The target was a GreA/GreB transcription elongation factor C-terminal domain-containing protein from Cellvibrionales, possibly represented by a single domain. The site combined a largely hydrophobic surface of strands and short helices with a neighbouring aromatic loop.

Target sequence: MNIKYLSDIRNFIGKLMDPVERNKTFYPLTLSPVEIANVIDKLQGIYDSPTDTPHDGNTVSIESSINLIDMLDDSETTITVVLPGDSDPSQGKISVLSPLGSALLGKKHGETITFFVGNRMNRFRILAVA

The starting design was a four-helix minibinder of 78 residues: MTLFEQAQEIYRKHKDDKAFSKVLSIIYTQLSMGPISREMLDFFSDVAKNARPKDKKLKKEQKDLYDTLMEIEKRNNN

Computed backbone of the complex, before any changes:
């Protein structure tokens, strides 16, 4: 399971290094190599833990559906965290390598996530994970 | 109505600081979700360049948005 996810992520990163592929869309923020390594480490922890780390529906993983509330304006949204190749923000499908997707990975309902886009801090609370 | 369409409507209809703060929040949420289209980038750039909020803190946030969009374009051209 996680070997397939790691392979798909690696293939996506390879496509980003290709200038022709990068010119098709605008990627507002790309994760640094350290941040990508952290995503890979989180995925390994989620899927490789034998017993004491939950794989349950309460922990955000790939294909999780998440209800979020923006703590600045109380707006609610529902998204699904997906592999980068399945990203479609207009359908609520958010790449695990996006700023929002990477911040959500491994989190549980009730937690607050904080991440930066440029210099702006963004804060969301996780209302539900399924 | 998409987040992008909501931001466009708010920006068009309302020019006060409260509306600008909401538009800005939507823009950053959209930027955090993944790739954006040229149309989105053009709109976000228009807000960053041409909005005229009155509050000093919001003026600074507008400048920060401009810097963020320039960084995105720089990375996508390399």
């Amino acid at each position: 399971m996680n070997i397939k996810y790691l392979s798909d992520i690696r293939n996506f990163i390879g496509k980003l290094m290709d200038p022709v592929e990068r010119n098709k869309t605008f990627y507002p923020l790309t994760l640094s190599p350290v941040e990508i390594a952290n995503v890979i480490d989180k995925l390994q922890g989620i899927y490789d833990s034998p017993t004491d780390t939950p794989h349950d529906g309460n922990t955000v993983s790939i294909e999780s559906s998440i209800n979020l509330i923006d703590m600045l304006d109380d707006s609610e949204t529902t998204i699904t965290v997906v592999l980068p190749g399945d990203s479609d923000p207009s359908q609520g499908k958010i790449s695990v390598l996006s700023p929002l997707g990477s911040a959500l990975l491994g989190k549980k309902h009730g937690e607050t996530i904080t991440f930066f886009v440029g210099n702006r801090m963004n804060r969301f609370r996780i209302l539900a994970v399924a | 109505m998409t987040l992008f369409e909501q931001a466009q409507e708010i920006y068009r209809k309302h020019k006060d600081d409260k509306a600008f703060s909401k538009v800005l929040s939507i823009i950053y949420t959209q930027l955090s979700m993944g790739p954006i289209s040229r149309e989105m980038l053009d709109f976000f750039s228009d807000v960053a360049k041409n909005a005229r909020p009155k509050d000093k803190k919001l003026k600074k946030e507008q400048k920060d948005l401009y810097d963020t969009l320039m960084e995105i374009e720089k990375r996508n051209n390399n």

All structures and outcomes were computed, with effects judged by comparing predicted interfaces, and none was measured.

The first design carried Leu41Phe in helix 3, where leucine had rested against target Phe26. In the model, the change appeared to leave the binder better at binding, and it was kept. Phenylalanine met target Tyr27, while binder Pro35 and Ile36 gained contacts along the same loop, suggesting that the larger ring helped seat this region.

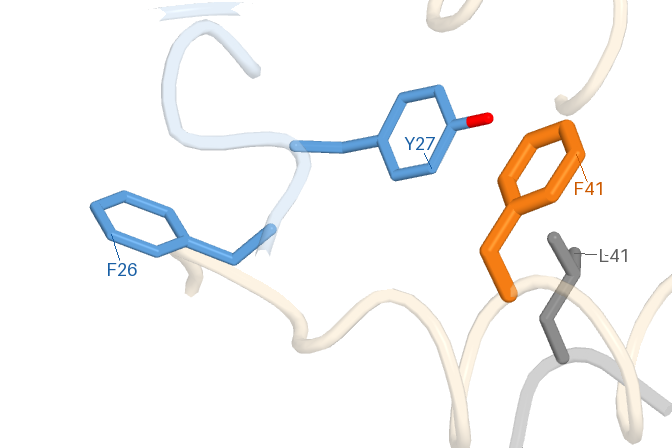
Leu41Phe beside target Phe26 and Tyr27, with the old side chain in gray, the new in orange and target residues in blue. These views use one predicted model apiece and draw its polar contacts as dashes; the text follows the consensus of the predictions, so the two can differ.

Glu73Gln removed the charge from a helix 4 residue lying against target Tyr27. The change was classified as reducing predicted affinity and was dropped. Glutamine only grazed the ring, so lost packing may have contributed.

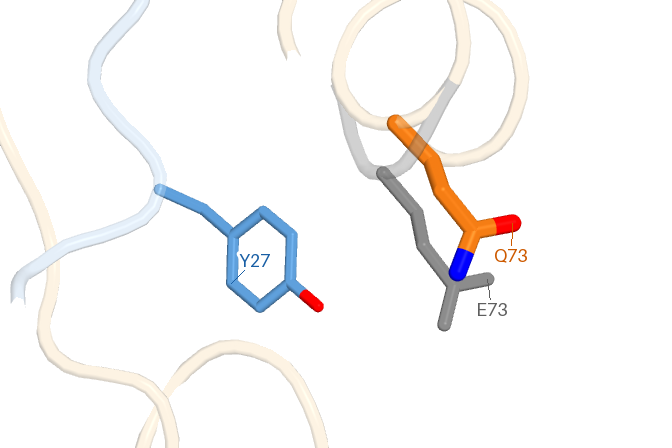
Glu73Gln beside target Tyr27.

Thr29Leu and Met33Ala were combined in helix 2, where threonine had lacked a stable partner and methionine had touched target Pro89 and Ile94. The pair made predicted binding superior to that of the running best, and both were kept. The binder shifted, with Leu29 reaching target Thr77, Leu100 and Phe124, and helix 1 joining the interface. Ala33 retained methionine's partners and added backbone hydrogen bonds to target Ser95 and Ser98. Leucine plausibly covered a hydrophobic patch while alanine allowed a closer approach, although their contributions were not separated.

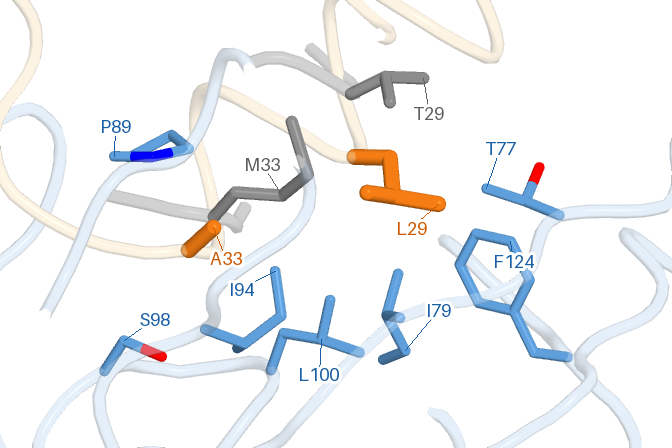
Thr29Leu and Met33Ala among target Thr77, Pro89, Ile94, Leu100 and Phe124.

Gln30Val and Ala33Ser altered two helix 2 residues that both contacted target Pro89. Engagement was predicted to be preserved, and neither change was adopted. Valine barely reached that proline, whereas serine kept the packing and the backbone bond to target Ser95, probably because it was still small. Contacts elsewhere were both gained and lost.

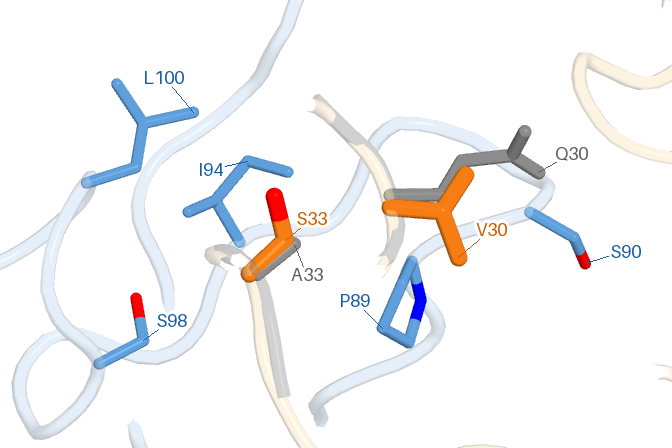
Gln30Val and Ala33Ser near target Pro89, Ser90 and Ile94.

Tyr28Glu replaced a helix 2 ring lying on target Val117 and Arg120, while Pro35Tyr replaced a loop residue touching target Tyr27. The modelled binder appeared far worse at binding, and the pair was discarded. It could not be placed reliably on the target. Charge beside a hydrophobic residue, or loss of proline's rigidity, might have been responsible.

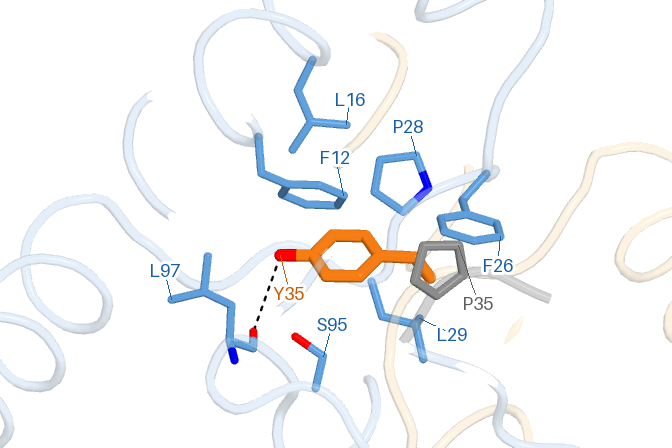
Pro35Tyr with target Phe26, Pro28 and Leu29.

Ser32Leu in helix 2 accompanied Met40Leu in helix 3. Serine had touched target Phe115 and bonded through its backbone to target Ser98 and Leu100; methionine had covered target Pro89 and Ser90. The pair was classified as greatly reducing predicted affinity and was rejected. No dependable binding arrangement emerged, perhaps because leucine crowded the close backbone approach at position 32.

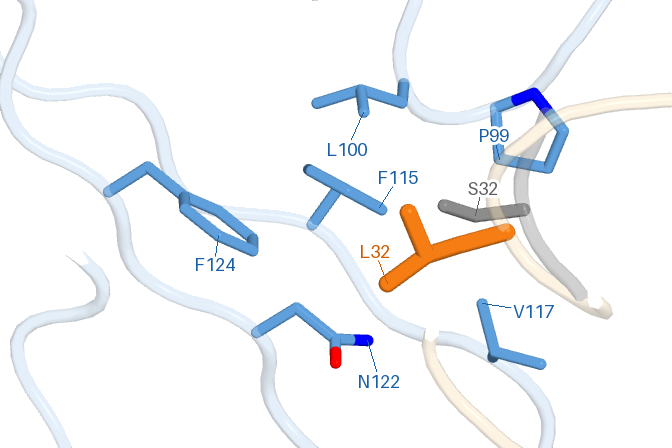
Ser32Leu with target Pro99, Leu100 and Phe115.

Glu73Lys reversed the charge of a helix 4 residue that by now only brushed target Phe26. Predicted binding was on par with the running best, which was retained. Lysine remained equally peripheral, and binder Ile36 gained contact with target Pro28. A negative charge therefore seemed unnecessary here in this pose.

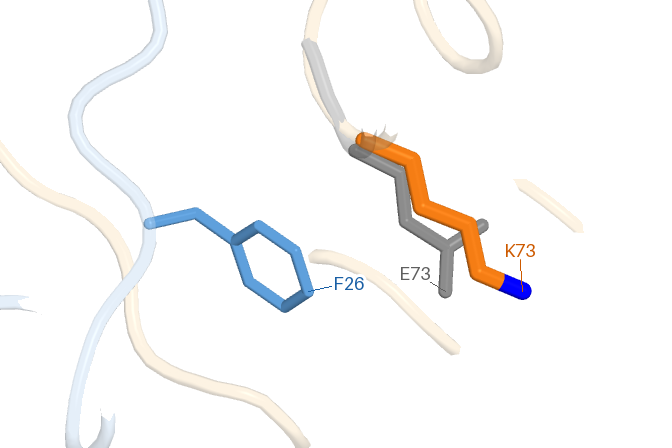
Glu73Lys beside target Phe26.

Leu29His and Ile72Ala replaced the leucine on target Thr77, Leu100 and Phe124 and a helix 4 isoleucine on target Phe26 and Pro28. Engagement was expected to be severely impaired, and neither was kept. Histidine found no lasting partner, alanine scarcely reached target Leu29, and helix 1 lost contacts. Removing hydrophobic packing from two patches was the likely cause.

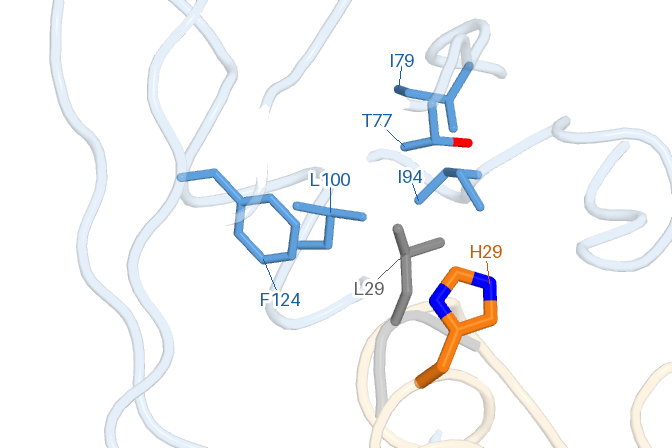
Leu29His near target Thr77, Leu100 and Phe124.

Arg75Ala shortened a helix 4 side chain that had skimmed target Pro28, Leu29 and Thr30. In the model, the binder appeared no better or worse, and arginine stayed. Alanine made no persistent contact, while binder Lys22 and Ser25 reached target Ser75. The arginine apparently contributed little.

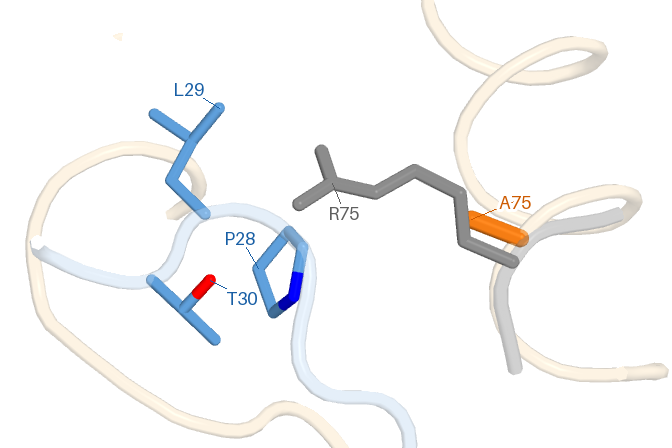
Arg75Ala near target Pro28, Leu29 and Thr30.

Gly34Gln was paired with Glu61Asp. The glycine, just after helix 2, had lightly touched target Pro28, Ser87, Pro89, Ser95 and Ser98, and the helix 4 glutamate had formed a salt bridge with target Arg120. Predicted binding was inferior to that of the running best, so both were dropped. Aspartate kept the bridge and glutamine added contacts with target residues 27 to 29, but binder Ser32 and Ala33 lost their backbone bonds to target Leu100 and Ser95. A side chain at position 34 may have wedged the helix end away.

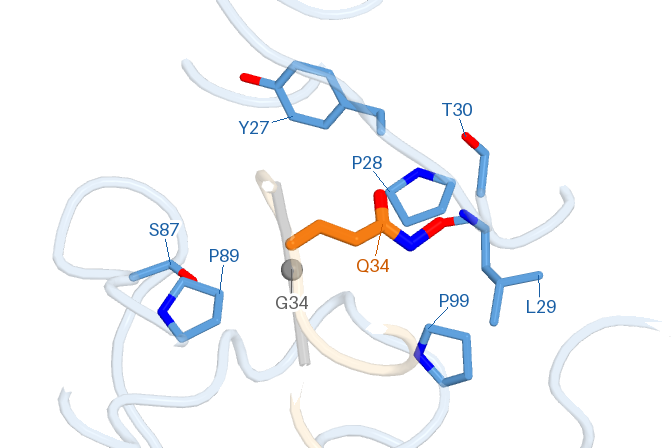
Gly34Gln among target Tyr27, Pro28, Leu29 and Ser87.

Leu29Ile and Ala33Met changed the helix 2 residues facing target Leu100 and Ile94, respectively. Engagement was predicted to be strongly impaired, and the pair was set aside. The binder moved, gaining contacts on the aromatic loop while Ile29 disengaged and helix 1 lost contacts. Methionine still packed but lacked alanine's backbone bonds. Its bulk, isoleucine's branching near the backbone, or both could have prevented close seating.

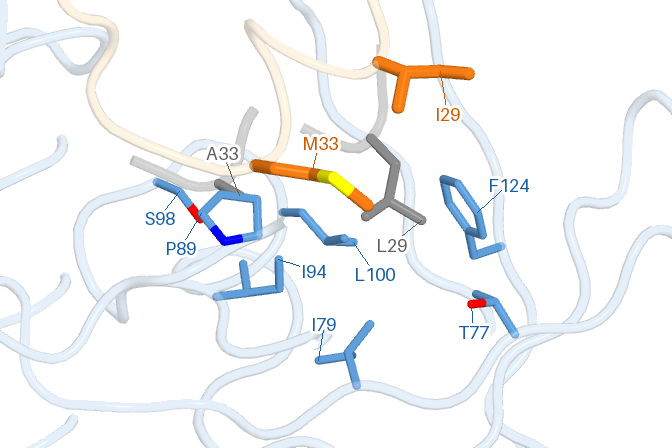
Leu29Ile and Ala33Met among target Thr77, Pro89, Ile94 and Leu100.

Gly34Met alone replaced the loop glycine that had lain close to target Ser95 and Ser98. The modelled binder appeared far worse at binding, and glycine was retained. Methionine reached target Leu29, Thr30 and Ser98, but the bond between binder Ala33 and target Ser95 disappeared. As with glutamine, added packing seemed not to compensate for disturbed backbone pairing.

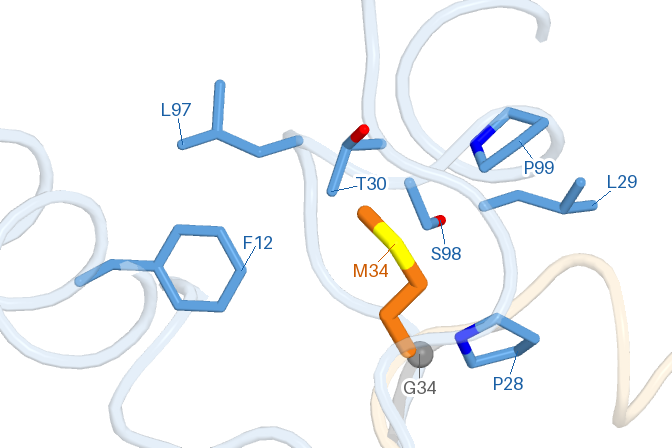
Gly34Met near target Leu29, Thr30 and Ser98.

Ser21Pro altered a helix 2 residue grazing target Asp73, and Ile36Pro altered a loop residue resting on target Phe26 and Pro89. The pair was classified as sharply lowering predicted affinity and was discarded. Pro21 had no stable partner, and helix 1 lost contacts. Pro36 touched target Pro28 but lacked isoleucine's backbone bond to target Phe26. Proline has no amide hydrogen, which could have compromised both that bond and helix 2.

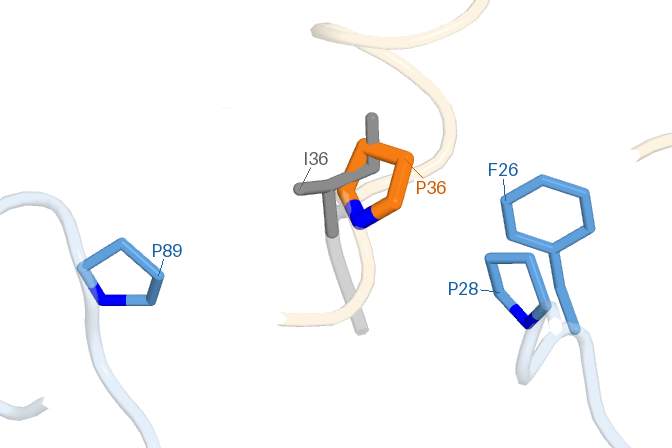
Ile36Pro near target Phe26, Pro28 and Pro89.

Ile26Leu changed a helix 2 residue with no consistent target contact. It made predicted binding superior to that of the running best and was carried forward. Leucine only brushed target Thr77, so contacts did not explain the gain; its greater helix propensity may have helped.

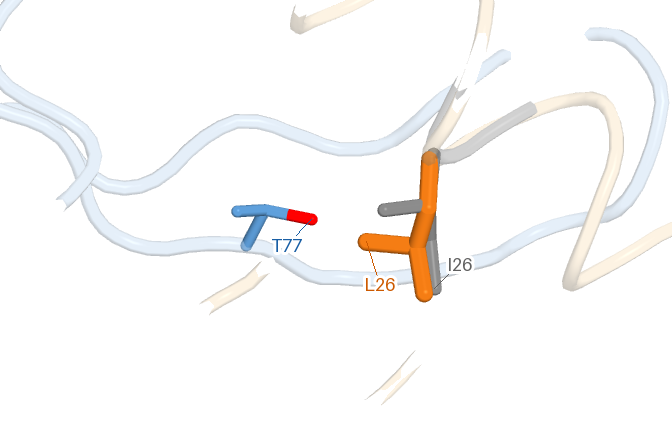
Ile26Leu beside target Thr77.

Leu29Phe and Ser32Thr enlarged the helix 2 residues lying against target Phe124 and Phe115, respectively. Engagement was expected to be greatly impaired, and neither was adopted. Phenylalanine additionally reached target Leu68 and Ile79, while threonine gained target Leu29 but lost the backbone bond to target Ser98. Binder Ile36 also left target Pro89. The pair may have overfilled a snug interface.

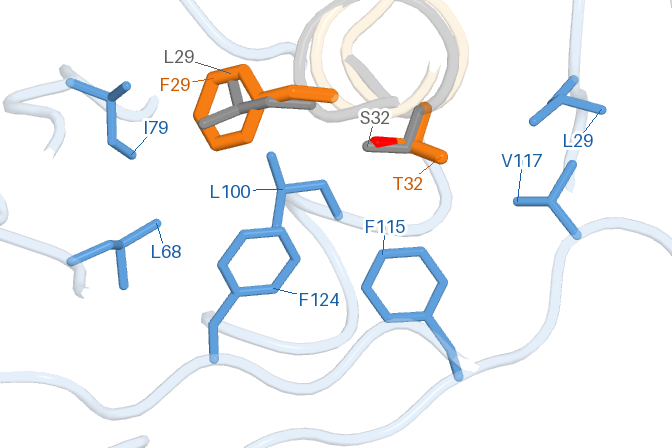
Leu29Phe and Ser32Thr among target Leu68, Ile79, Leu100, Phe115 and Phe124.

Leu31Phe replaced a helix 2 leucine resting on target Pro28. In the model, binding appeared far worse, and leucine stayed. The ring kept that contact and added target Val117, leaving the decline unexplained by contacts, although a poorer shape fit was possible.

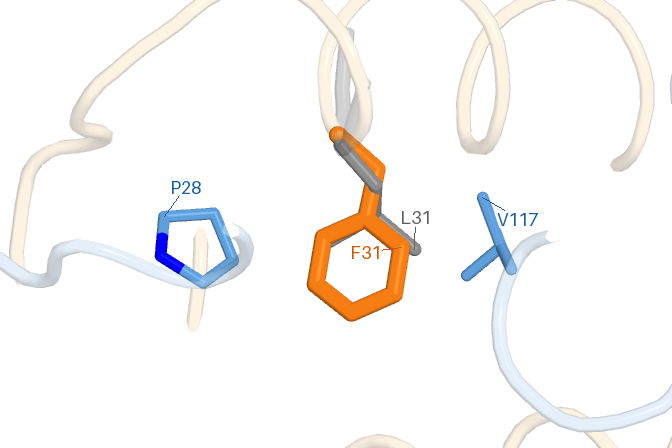
Leu31Phe beside target Pro28 and Val117.

Ile36Arg and Ile72Lys put charges at loop and helix 4 positions that both touched target Pro28. The pair was classified as strongly reducing predicted affinity and was rejected. Arginine lost the backbone bond to target Phe26, lysine lay against target Tyr27, and binder Ser32 and Ala33 lost their backbone bonds. The target's nonpolar rings presumably suited isoleucine better than long, charged side chains.

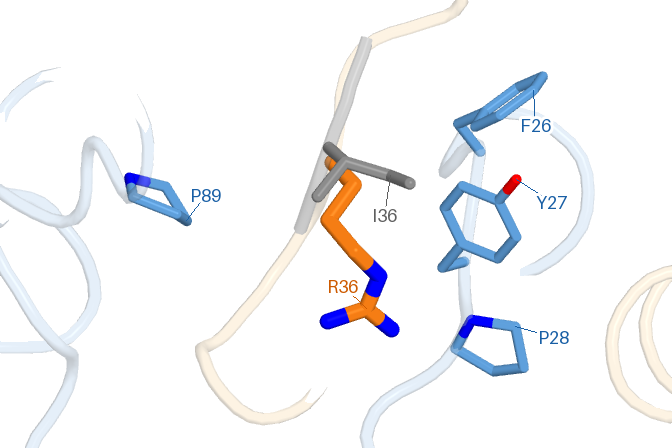
Ile36Arg near target Phe26, Tyr27, Pro28 and Pro89.

Ala33Leu was combined with Asn76Phe. Alanine had packed against target Pro89 and Ile94, while the helix 4 asparagine had touched target Phe26 and bonded to the backbone of target Tyr27. Predicted binding was far inferior to that of the running best, and both were dropped. Phenylalanine met target Arg22 and Phe26, and leucine kept alanine's packing, but the bonds to target Ser95 and Tyr27 vanished. The pose shifted and helix 1 lost contacts, as in the design containing Ala33Met, again implicating bulk at position 33 without isolating it.

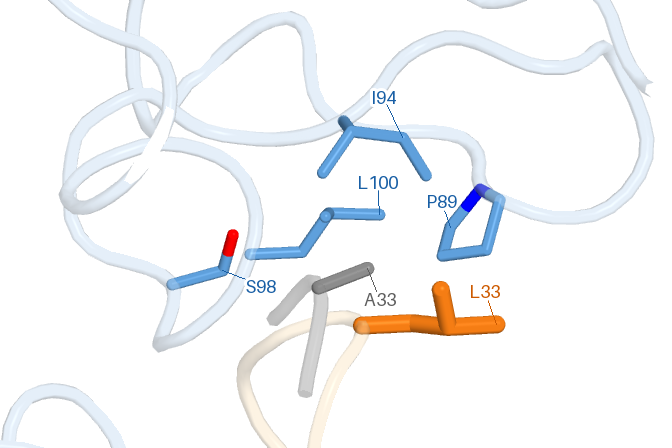
Ala33Leu near target Pro89, Ile94, Ser98 and Leu100.

The best design overall carried Ile26Leu, Thr29Leu, Met33Ala and Leu41Phe, and was predicted to bind far better than the start.

Final sequence: MTLFEQAQEIYRKHKDDKAFSKVLSLIYLQLSAGPISREMFDFFSDVAKNARPKDKKLKKEQKDLYDTLMEIEKRNNN

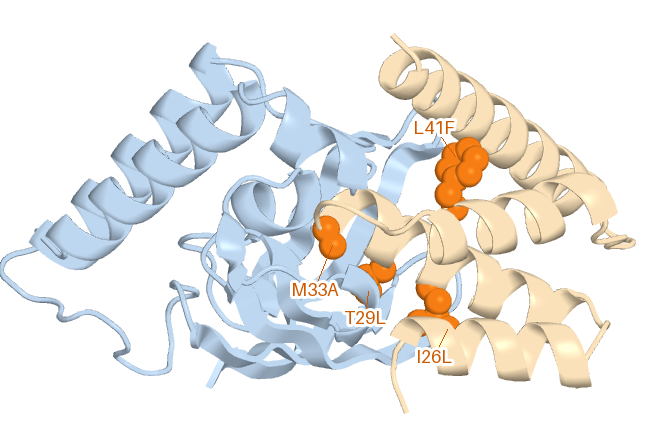
The final complex, with the target in pale blue, the binder in pale orange and side chains differing from the start as orange spheres.

The predictions favored a binder whose helix 2 sat close to the target, with Tyr28 on target Val117 and Arg120, leucine at position 29 on target Thr77, Leu100 and Phe124, and small residues at positions 32 to 34 permitting backbone bonds to target Ser95, Ser98 and Leu100. Around this centre, the preferred design placed hydrophobic Leu31, Pro35, Ile36, Phe41 and Ile72 against target residues 26 to 28, helix 1 against target Ser90, and an acidic residue at position 61 opposite target Arg120. Leucine was preferred to isoleucine at binder position 26, while the periphery tolerated Lys73 and Ala75.

The predictions disfavored methionine at binder position 34, phenylalanine at 31 and, in the earlier pose, glutamine at 73. Paired changes also argued, less directly, against bulk at 32 or 33, substitutes for leucine at 29, charge at 28, 36 or 72, and proline at 21 or 36. Overall, they favored close fit and intact backbone hydrogen bonds over extra contacts from larger side chains.